# Editing an antibody Fv against a rhodanese-like domain

Target, a rhodanese-like domain-containing protein from Actinomycetota: MTDWEHPADAATAAGYFSARLACETDCADVAVARADPDLGGRLVVIDARSADAYAAGHLPGAVRLPEPTVESLAAFGDDALLVTYCWGPHCNGATKLASRIAALGFGVREMLGGVWGWQQEGFELETQS

Starting antibody Fv: VH: EVQLQESGPSLVKPSQTLSLTCSVTGDSVTSHRWSWIRKFPGNKLEYMGYINKSGIIFYHPSLKSRISITRDTSKNQYYLQLNSVTTEDTATYYCASEYHGVWGAGTTVTVSS VL: DIVLTQSPATLSVTPGDSVSLSCRASQSVNQRLHWYQQKSHESPRLLIKYARSLASGIPSRFSGSGSGTDFTLSINSVETEDFGMYFCQQKFSVPITFGGGTKLEIK

In silico complex, binder last:
């Protein structure tokens, strides 16, 4: 149960939420970045879901990278903006994948809301042909 | 203004090690990703590998067993070492900054007896 | 490996002509396709990054378009300094690959 009487002190909370802002993004910001002529090409949107889920519908231009390596991540440019996503708030697959990518030395953010959040914003999914 | 210049031997014998130096001016070898690329006779380009700002290294899978990329921050240089060369390694070798979109002038290396 | 096929292999034009160079990828590279120019006896230089974004210092007569598998580099009103080799490069998946090039030469 939430201990409403004992929240983290302000310095701890400020540090935590600043780190979250540095490591996370949301669906609207990803959509804006995709459309931006300078950012759009740099963005690499990585679907953390299964191959079947991906095939049934994924964010436009998203790729699967279930076993990231320095080798597979190196193909992206030095200024690549890596973003992971999963099904939605109930799925930590995007967090786990982001943790592995970061452990390999690459910058990464998680898109909050996943596919669920993307569709709630009114954005469409892409399917294979 | 960022400039890169390759230096090293123009002739290497088969089975020897090819060693090249890239001298960088106008930026630090710790600021961005720094690459090695080679161009074979017939204009075929091959991306060999890089070292990034954090010191993380990537090698092309076909070269992984015999390539080494290192750097010396005090000299602002980074290096290519390619072991056990054959005539198939004859090429013009370039160092490059992907961030700046700038390549060195290139150095032609011939592997021959 | 992602194969990049450039066409035509050679394009002969008169200064002032407008031209388009093609690069086709064997599978989607999204927008992660870059264009380089290499003049005789010079090093390659970056022209277009991420399919459409003009690199710093590149004249506005150069432009890029495309996404996925089909990409075009366009030169509006070719100038004498534009003759040389043009290469596309994908940075979508390893190994990073280049196209075979298009030679732009004076007619």
């Amino acid at each position: 149960m939430t201990d409403w009487e004992h929240p983290a002190d302000a310095a701890t909370a400020a540090g935590y939420f600043s780190a979250r802002l540095a490591c996370e993004t949301d669906c609207a910001d990803v959509a804006v970045a995709r459309a931006d002529p300078d950012l759009g090409g740099r963005l690499v949107v990585i679907d953390a879901r299964s191959a079947d889920a991906y095939a049934a519908g994924h964010l436009p231009g998203a790729v699967r990278l279930p076993e990231p390596t320095v080798e597979s991540l190196a193909a992206f440019g030095d200024d690549a903006l890596l973003v992971t996503y999963c099904w939605g708030p109930h799925c930590n697959g995007a967090t786990k994948l982001a943790s592995r990518i970061a452990a390999l030395g690459f910058g990464v953010r998680e898109m909050l809301g996943g596919v669920w959040g993307w569709q709630q914003e009114g954005f469409e999914l892409e399917t294979q042909s | 203004e960022v400039q890169l210049q390759e230096s090293g031997p123009s002739l290497v014998k088969p089975s020897q090690t090819l060693s090249l130096t890239c001298s960088v001016t106008g930026d630090s070898v710790t600021s961005h990703r720094w690459s090695w690329i080679r161009k074979f006779p017939g204009n075929k380009l091959e991306y060999m590998g890089y070292i990034n700002k954090s010191g993380i290294i990537f090698y092309h899978p076909s070269l992984k067993s015999r390539i080494s990329i290192t750097r010396d921050t005090s000299k602002n240089q980074y290096y290519l070492q390619l072991n056990s060369v054959t005539t198939e390694d004859t090429a013009t070798y370039y160092c490059a900054s992907e961030y700046h979109g700038v390549w060195g002038a290139g150095t032609t290396v011939t592997v021959s007896s | 490996d992602i194969v990049l096929t450039q066409s035509p292999a050679t394009l002969s034009v008169t200064p002032g002509d407008s031209v388009s160079l093609s690069c086709r990828a064997s599978q989607s590279v999204n927008q992660r396709l870059h264009w380089y120019q290499q003049k005789s006896h010079e090093s390659p230089r970056l022209l277009i990054k991420y399919a459409r974004s003009l690199a710093s210092g590149i004249p506005s007569r150069f432009s890029g378009s495309g996404s996925g598998t089909d990409f075009t580099l366009s030169i509006n009103s070719v100038e004498t300094e534009d003759f040389g080799m043009y290469f596309c490069q994908q940075k979508f998946s390893v190994p990073i690959t280049f196209g075979g090039g298009t030679k732009l030469e004076i007619k």

The site included helix residues at Arg34–Ala35, Gly40–Arg42 and Val70–Phe76, loops at Asp36–Asp38 and Gly77–Ala80, and a patch around Gly61 and Val63. Binder residues carry H: (heavy chain) or L: (light chain), and target residues have no prefix. Numbering is sequential along each chain and follows no antibody scheme.

All structures and outcomes were computed, and nothing was measured in a laboratory. Each design was built on and compared with the reference, meaning the best design up to that point.

## The heavy-chain loops beside Glu71 and Asp78

The first design carried H:p.Phe58Arg, replacing a CDR-H2 ring that lay against Glu71 and Ala74. The edit was predicted to be detrimental to binding and was dropped. The variant could not be placed on the target with confidence. Although Glu71 offered an opposite charge, the position probably suited a nonpolar side chain better.

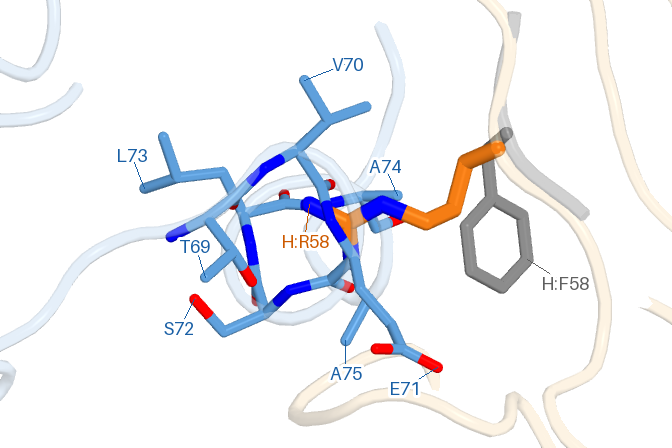
H:p.Phe58Arg is overlaid on the earlier design's pose near Glu71 and Ala74, with the old side chain gray, the new one orange and target residues blue. Here and below, any dashes link polar atoms that lie close in one sampled model; some don't hold up in repeat predictions, and the text doesn't count them.

H:p.Phe58Leu changed the same ring, together with H:p.Tyr99Trp in CDR-H3, where the tyrosine only grazed Asp78. This variant's predicted binding outperformed the reference, and both edits were carried forward. H:Leu58 kept the Glu71 contact, while H:Trp99 rested against Asp78 and Asp79. The larger ring may have covered this loop better, but neither edit was tested alone.

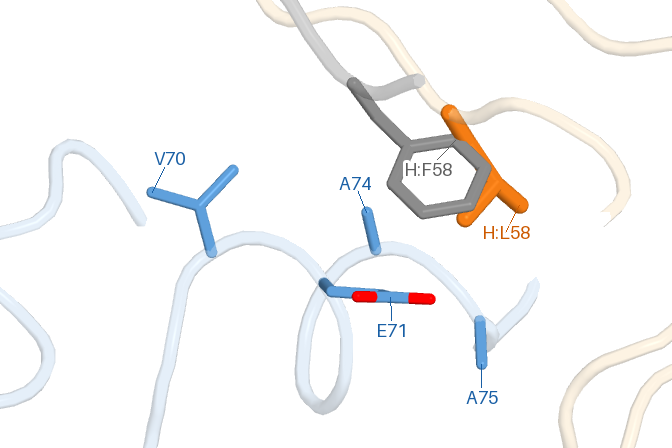
H:p.Phe58Leu is shown with Val70, Glu71, Ala74 and Ala75.

## The light chain over Gly41, Val63 and Phe76

L:p.Tyr50Asn was paired with L:p.Phe92Met. The CDR-L2 tyrosine had packed against Gly41, Arg42 and Asp79 and hydrogen-bonded to Asp79, and the CDR-L3 phenylalanine had touched Val63. The modelled complex showed essentially unchanged binding, so the reference stayed. L:Asn50 retained Gly41 and the Asp79 hydrogen bond, L:Met92 met Phe76 instead of Val63, and L:Arg32 gained a salt bridge to Asp79. Keeping a hydrogen-bond donor may have made the smaller residue at L:50 tolerable.

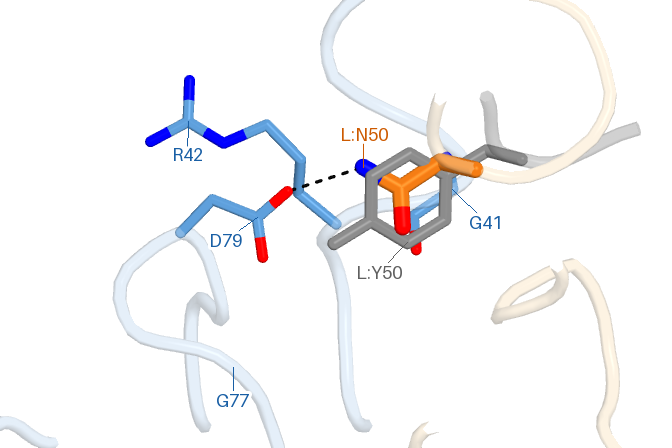
L:p.Tyr50Asn is shown with Gly41, Arg42, Gly77 and Asp79.

L:p.Phe92Trp enlarged the ring that touched Val63. With this edit, the binder likely ranked above the reference, which it replaced. L:Trp92 reached both Val63 and Phe76, suggesting that the indole filled this hydrophobic patch more fully. Elsewhere, L:Gln31 gained contact with Gly40 and a hydrogen bond to the Arg34 backbone. H:Arg33 traded its backbone partner Phe76 for Ala75 and stopped packing against Asp78, and H:Tyr50 loosened from Ala74.

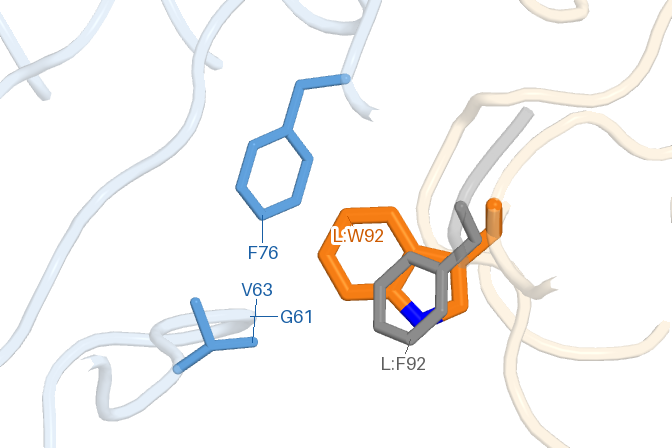
L:p.Phe92Trp is shown with Gly61, Val63 and Phe76.

## The CDR-H2 edge and the Arg34–Arg42 segment

H:p.Ile56Val shortened a side chain lying on Val70 and Ala74, while L:p.Pro95Ile replaced a residue with no lasting target contact. Predicted binding remained comparable, and the pair was not kept. H:Val56 touched Glu71 instead, and L:Ile95 also stayed clear of the target. This edge appeared to accept either branched hydrophobic residue.

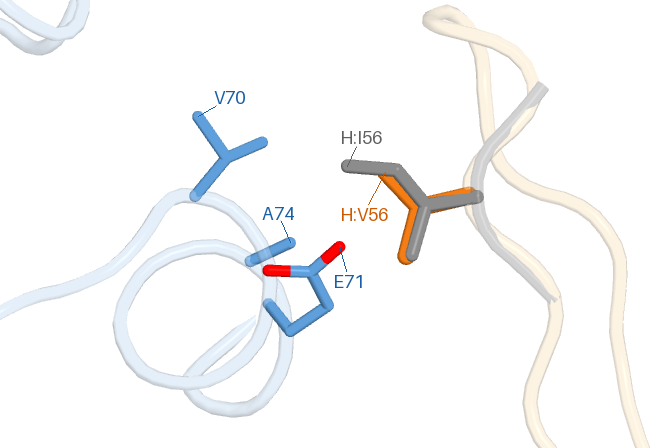
H:p.Ile56Val is shown with Val70, Glu71 and Ala74.

The next design combined L:p.Arg32Phe and L:p.Tyr50Phe. The CDR-L1 arginine had hydrogen-bonded to the backbone of Gly41, Arg42 and Phe76 and packed against Phe76, while the tyrosine had covered Gly41 and Arg42 and bonded to Asp79. The edits were predicted to be strongly detrimental and were discarded. No reliable pose emerged. Phenylalanine's side chain cannot donate these hydrogen bonds, a plausible cause at either position.

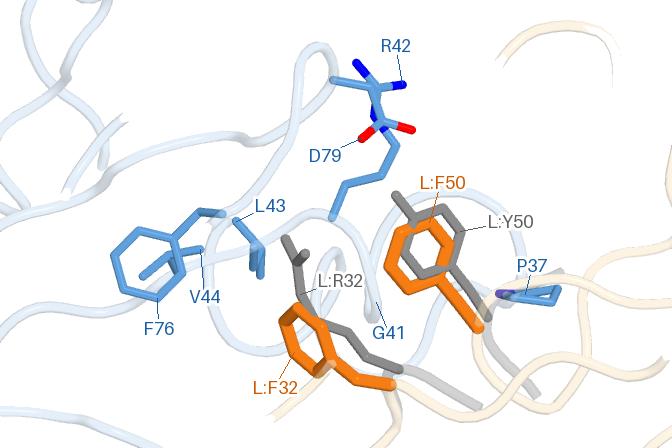
L:p.Arg32Phe and L:p.Tyr50Phe are overlaid on the earlier design's pose near Gly41, Arg42, Phe76 and Asp79.

H:p.Asn52Leu altered a residue that just brushed Ala74. It came with L:p.Arg52Tyr, at an arginine that bonded to the Ala35 and Asp36 backbone and leaned on Pro37. The variant's computed binding underperformed the reference, which was retained. H:Leu52 packed against Ala74, but L:Tyr52 held no persistent contact, and L:Gln31 lost Arg34 and Gly40. A new bond from L:Ser53 to the Pro37 backbone may have been too little to replace this grip, though the heavy-chain edit could also have contributed.

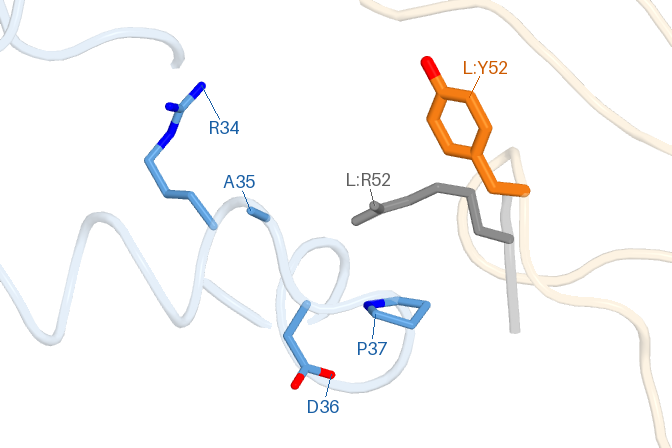
L:p.Arg52Tyr is shown with Arg34, Ala35, Asp36 and Pro37.

H:p.Ile56Val, at the residue on Val70 and Ala74, was then combined with H:p.Leu58Phe, at a leucine that no longer touched the target consistently. Following these edits, the modelled complex showed improved binding and became the reference. H:Val56 kept both contacts, the restored H:Phe58 made no stable one, and L:Val94 gained packing against Ala75. The contacts at the edited positions did not explain the gain, and neither edit was isolated.

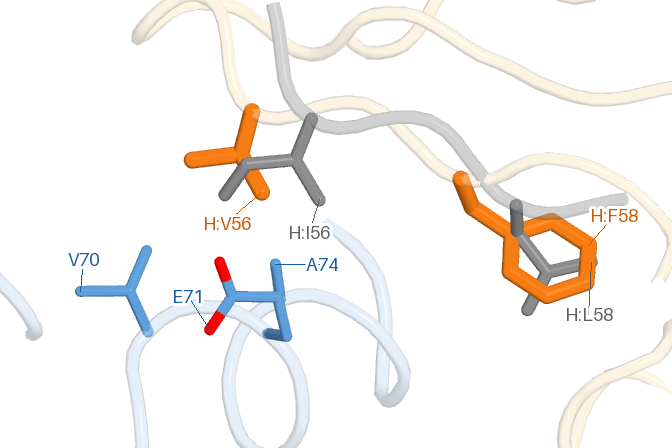
H:p.Ile56Val and H:p.Leu58Phe are shown with Val70, Glu71 and Ala74.

## The center of the site and its margins

H:p.Tyr50Ile replaced a ring in marginal contact with Ala74 and Ala75, and L:p.Trp92Tyr replaced the indole on Val63 and Phe76. With both edits, the binder likely ranked far below the reference, and it was set aside. Its pose was uncertain. A hydroxyl may have suited the hydrophobic patch poorly, or H:Tyr50 may have supported neighboring loops, but the paired design could not separate these explanations.

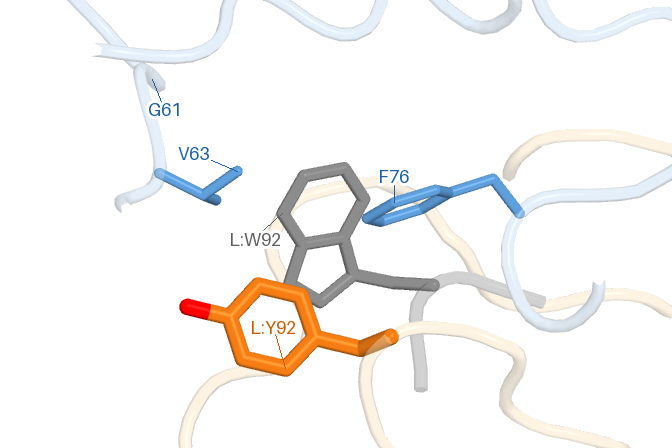
L:p.Trp92Tyr is shown with Gly61, Val63 and Phe76.

L:p.Arg32Met and L:p.Arg52Phe were applied together. In this reference, L:Arg32 bonded to the Gly41, Arg42 and Phe76 backbone and formed a salt bridge with Asp79, while L:Arg52 bonded to the Ala35 backbone and touched Pro37. Predicted binding deteriorated sharply, and neither edit was kept. The complex had no dependable arrangement. Both replacements removed a positive charge and its hydrogen-bond donors, which probably mattered on this aspartate-rich surface.

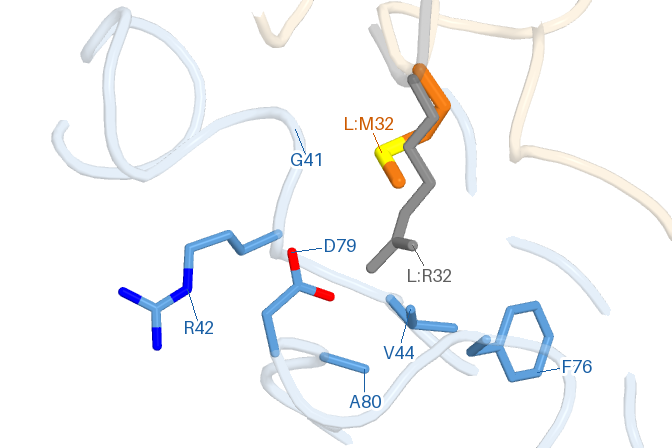
L:p.Arg32Met is overlaid on the earlier design's pose near Gly41, Arg42, Phe76 and Asp79.

H:p.Ile57Leu changed a CDR-H2 residue without regular target contact. The edit was predicted to be neutral for binding and was not adopted. The leucine likewise stayed off the target, as might be expected of a conservative exchange outside the contact surface.

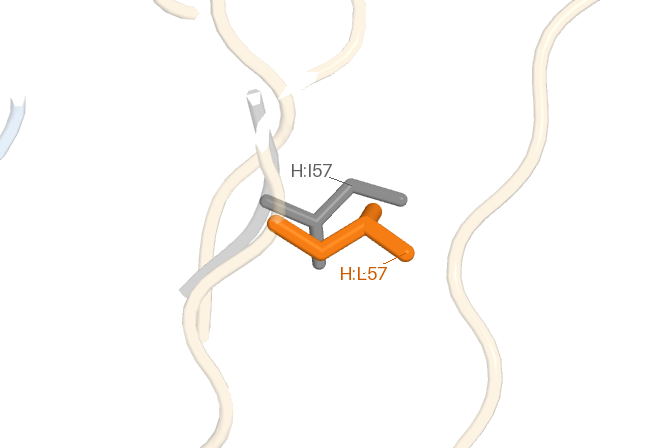
H:p.Ile57Leu is shown with no target residue close enough to be drawn.

H:p.Trp99Tyr reverted the residue lying on Asp78 and Asp79, alongside L:p.Ile96Gly at a position that by then had no consistent contact. The variant's predicted binding paralleled that of the reference, which stayed in place. H:Tyr99 only skimmed Asp78, L:Gly96 remained out of contact, and L:Arg52 gained a bond to the Arg34 backbone. Tryptophan therefore seemed dispensable at H:99 in this setting, unless the other changes masked its loss.

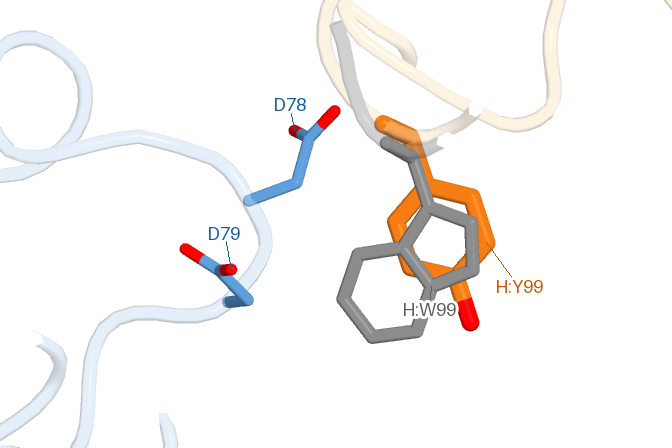
H:p.Trp99Tyr is shown with Asp78 and Asp79.

## CDR-L3 at Ala75 and the neighboring light-chain loops

L:p.Val94Met lengthened the side chain resting on Ala75. The modelled complex showed improved binding, and the edit was carried forward. L:Met94 packed against the same alanine, so no new partner accounted for the gain. A longer, flexible nonpolar chain may simply have fitted more closely over its methyl group.

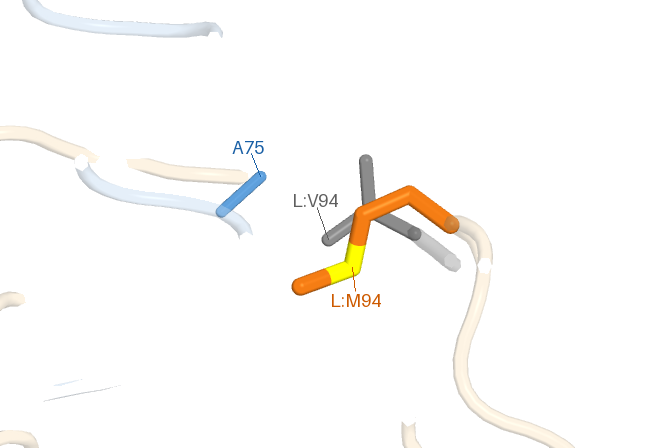
L:p.Val94Met is shown with Ala75.

L:p.Tyr50Arg replaced the ring that covered Gly41 and Arg42 and bonded to Asp79. With this edit, the binder likely ranked far below the reference, and it was rejected. No convincing pose was obtained. Arginine can donate hydrogen bonds, as the tolerated asparagine did, so the difficulty may have been a long, positive side chain close to the target's Arg42 and the binder's L:Arg32.

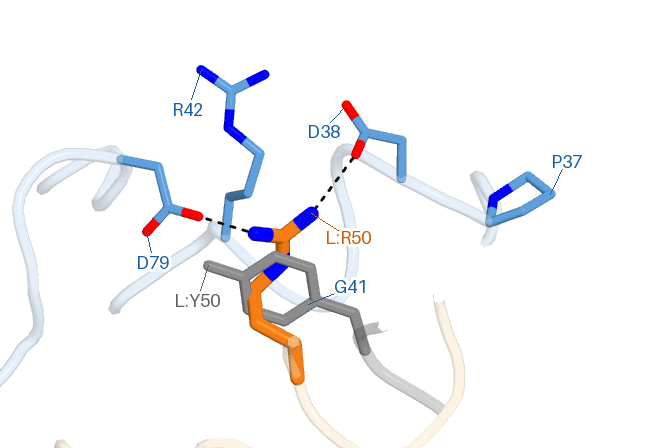
L:p.Tyr50Arg is shown with Pro37, Asp38, Gly41, Arg42 and Asp79.

H:p.Tyr50Arg and L:p.Tyr50Gly changed the tyrosine at the fringe of Ala74 and Ala75 and the one spanning Gly41, Arg42 and Asp79, respectively. Computed binding deteriorated greatly, and the reference was retained. The position of the Fv on the target was left in doubt. Glycine could supply neither the tyrosine's packing nor its Asp79 bond, and arginine put a charge beside the alanines, so either edit could have been responsible.

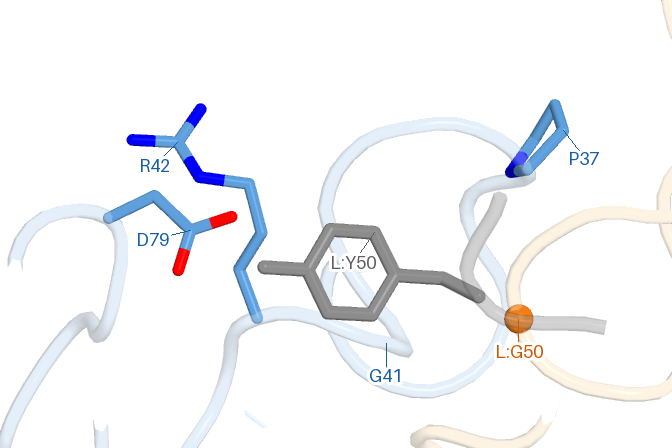
L:p.Tyr50Gly is shown with Pro37, Gly41, Arg42 and Asp79.

L:p.Arg32Trp exchanged the side chain that bonded to the Gly41, Arg42 and Phe76 backbone. The edit was predicted to be severely detrimental and was dropped. It yielded no trustworthy pose. As a single edit, it pointed to L:Arg32 itself, consistent with the paired phenylalanine and methionine designs. A rigid indole probably could not reproduce the way a guanidinium group reaches several backbone carbonyls at once.

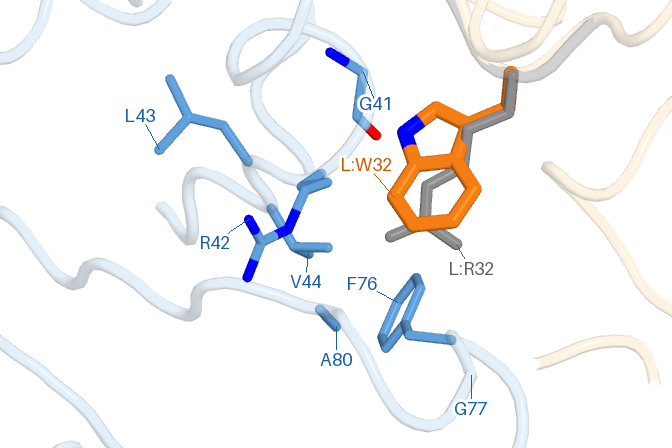
L:p.Arg32Trp is overlaid on the earlier design's pose near Gly41, Arg42, Val44 and Phe76.

L:p.Gln31Arg altered a residue that bonded to the Arg34 backbone and lay over Gly40 and Gly41, while L:p.Met94Asn replaced the methionine on Ala75. The variant's predicted binding fell far short of the reference, and it was not kept. L:Arg31 added bonds to the Asp36 and Pro37 backbone, but L:Arg52 lost its hold on Ala35, Asp36 and Pro37, and L:Asn94 scarcely reached Ala75. Competition between the arginines, weaker nonpolar packing, or both may have outweighed the new bonds.

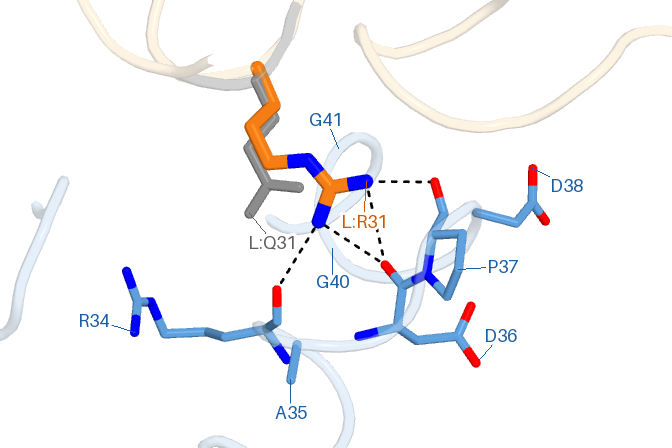
L:p.Gln31Arg is shown with Arg34, Asp36, Pro37, Gly40 and Gly41.

## The resulting interface

The best design overall carried H:p.Ile56Val, H:p.Tyr99Trp, L:p.Phe92Trp and L:p.Val94Met, with H:Phe58 back as it began. It was predicted to bind far better than the starting Fv, and its interface was modelled with confidence.

Final sequence: VH: EVQLQESGPSLVKPSQTLSLTCSVTGDSVTSHRWSWIRKFPGNKLEYMGYINKSGVIFYHPSLKSRISITRDTSKNQYYLQLNSVTTEDTATYYCASEWHGVWGAGTTVTVSS VL: DIVLTQSPATLSVTPGDSVSLSCRASQSVNQRLHWYQQKSHESPRLLIKYARSLASGIPSRFSGSGSGTDFTLSINSVETEDFGMYFCQQKWSMPITFGGGTKLEIK

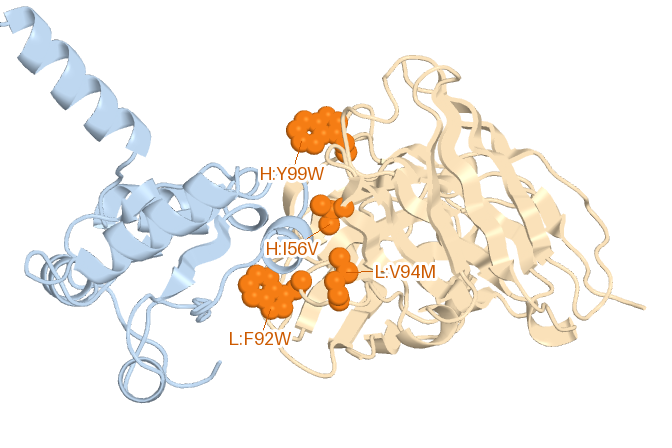
The final complex is shown with the target pale blue, the binder pale orange and the side chains that differ from the start as orange spheres.

The predictions favored a binder that offered hydrogen-bond donors to the target's exposed backbone. The clearest requirement was arginine at L:32, bonding to Gly41, Arg42 and Phe76. L:Gln31 and L:Arg52 held Arg34–Pro37, and designs that changed them ranked lower, although always with a second edit. H:Arg33, at Ala74, Ala75 and Asp78, and L:Asn30, at Gly61, made similar bonds but were never varied. At L:50, the predictions favored an uncharged donor for Asp79, with tyrosine retained and asparagine tolerated in a paired design.

Around this polar core, they favored nonpolar packing. Tryptophan at L:92 beside Val63 and methionine at L:94 on Ala75 each improved predicted binding alone. Valine or isoleucine suited H:56 over Val70 and Ala74, and phenylalanine or leucine suited H:58. Either tryptophan or tyrosine appeared acceptable at H:99.

The predictions argued against hydrophobic replacements for L:Arg32 and against arginine at H:58 or L:50, despite the acidic residues nearby. They also advised caution with H:Tyr50, since both paired designs that replaced it ranked far lower.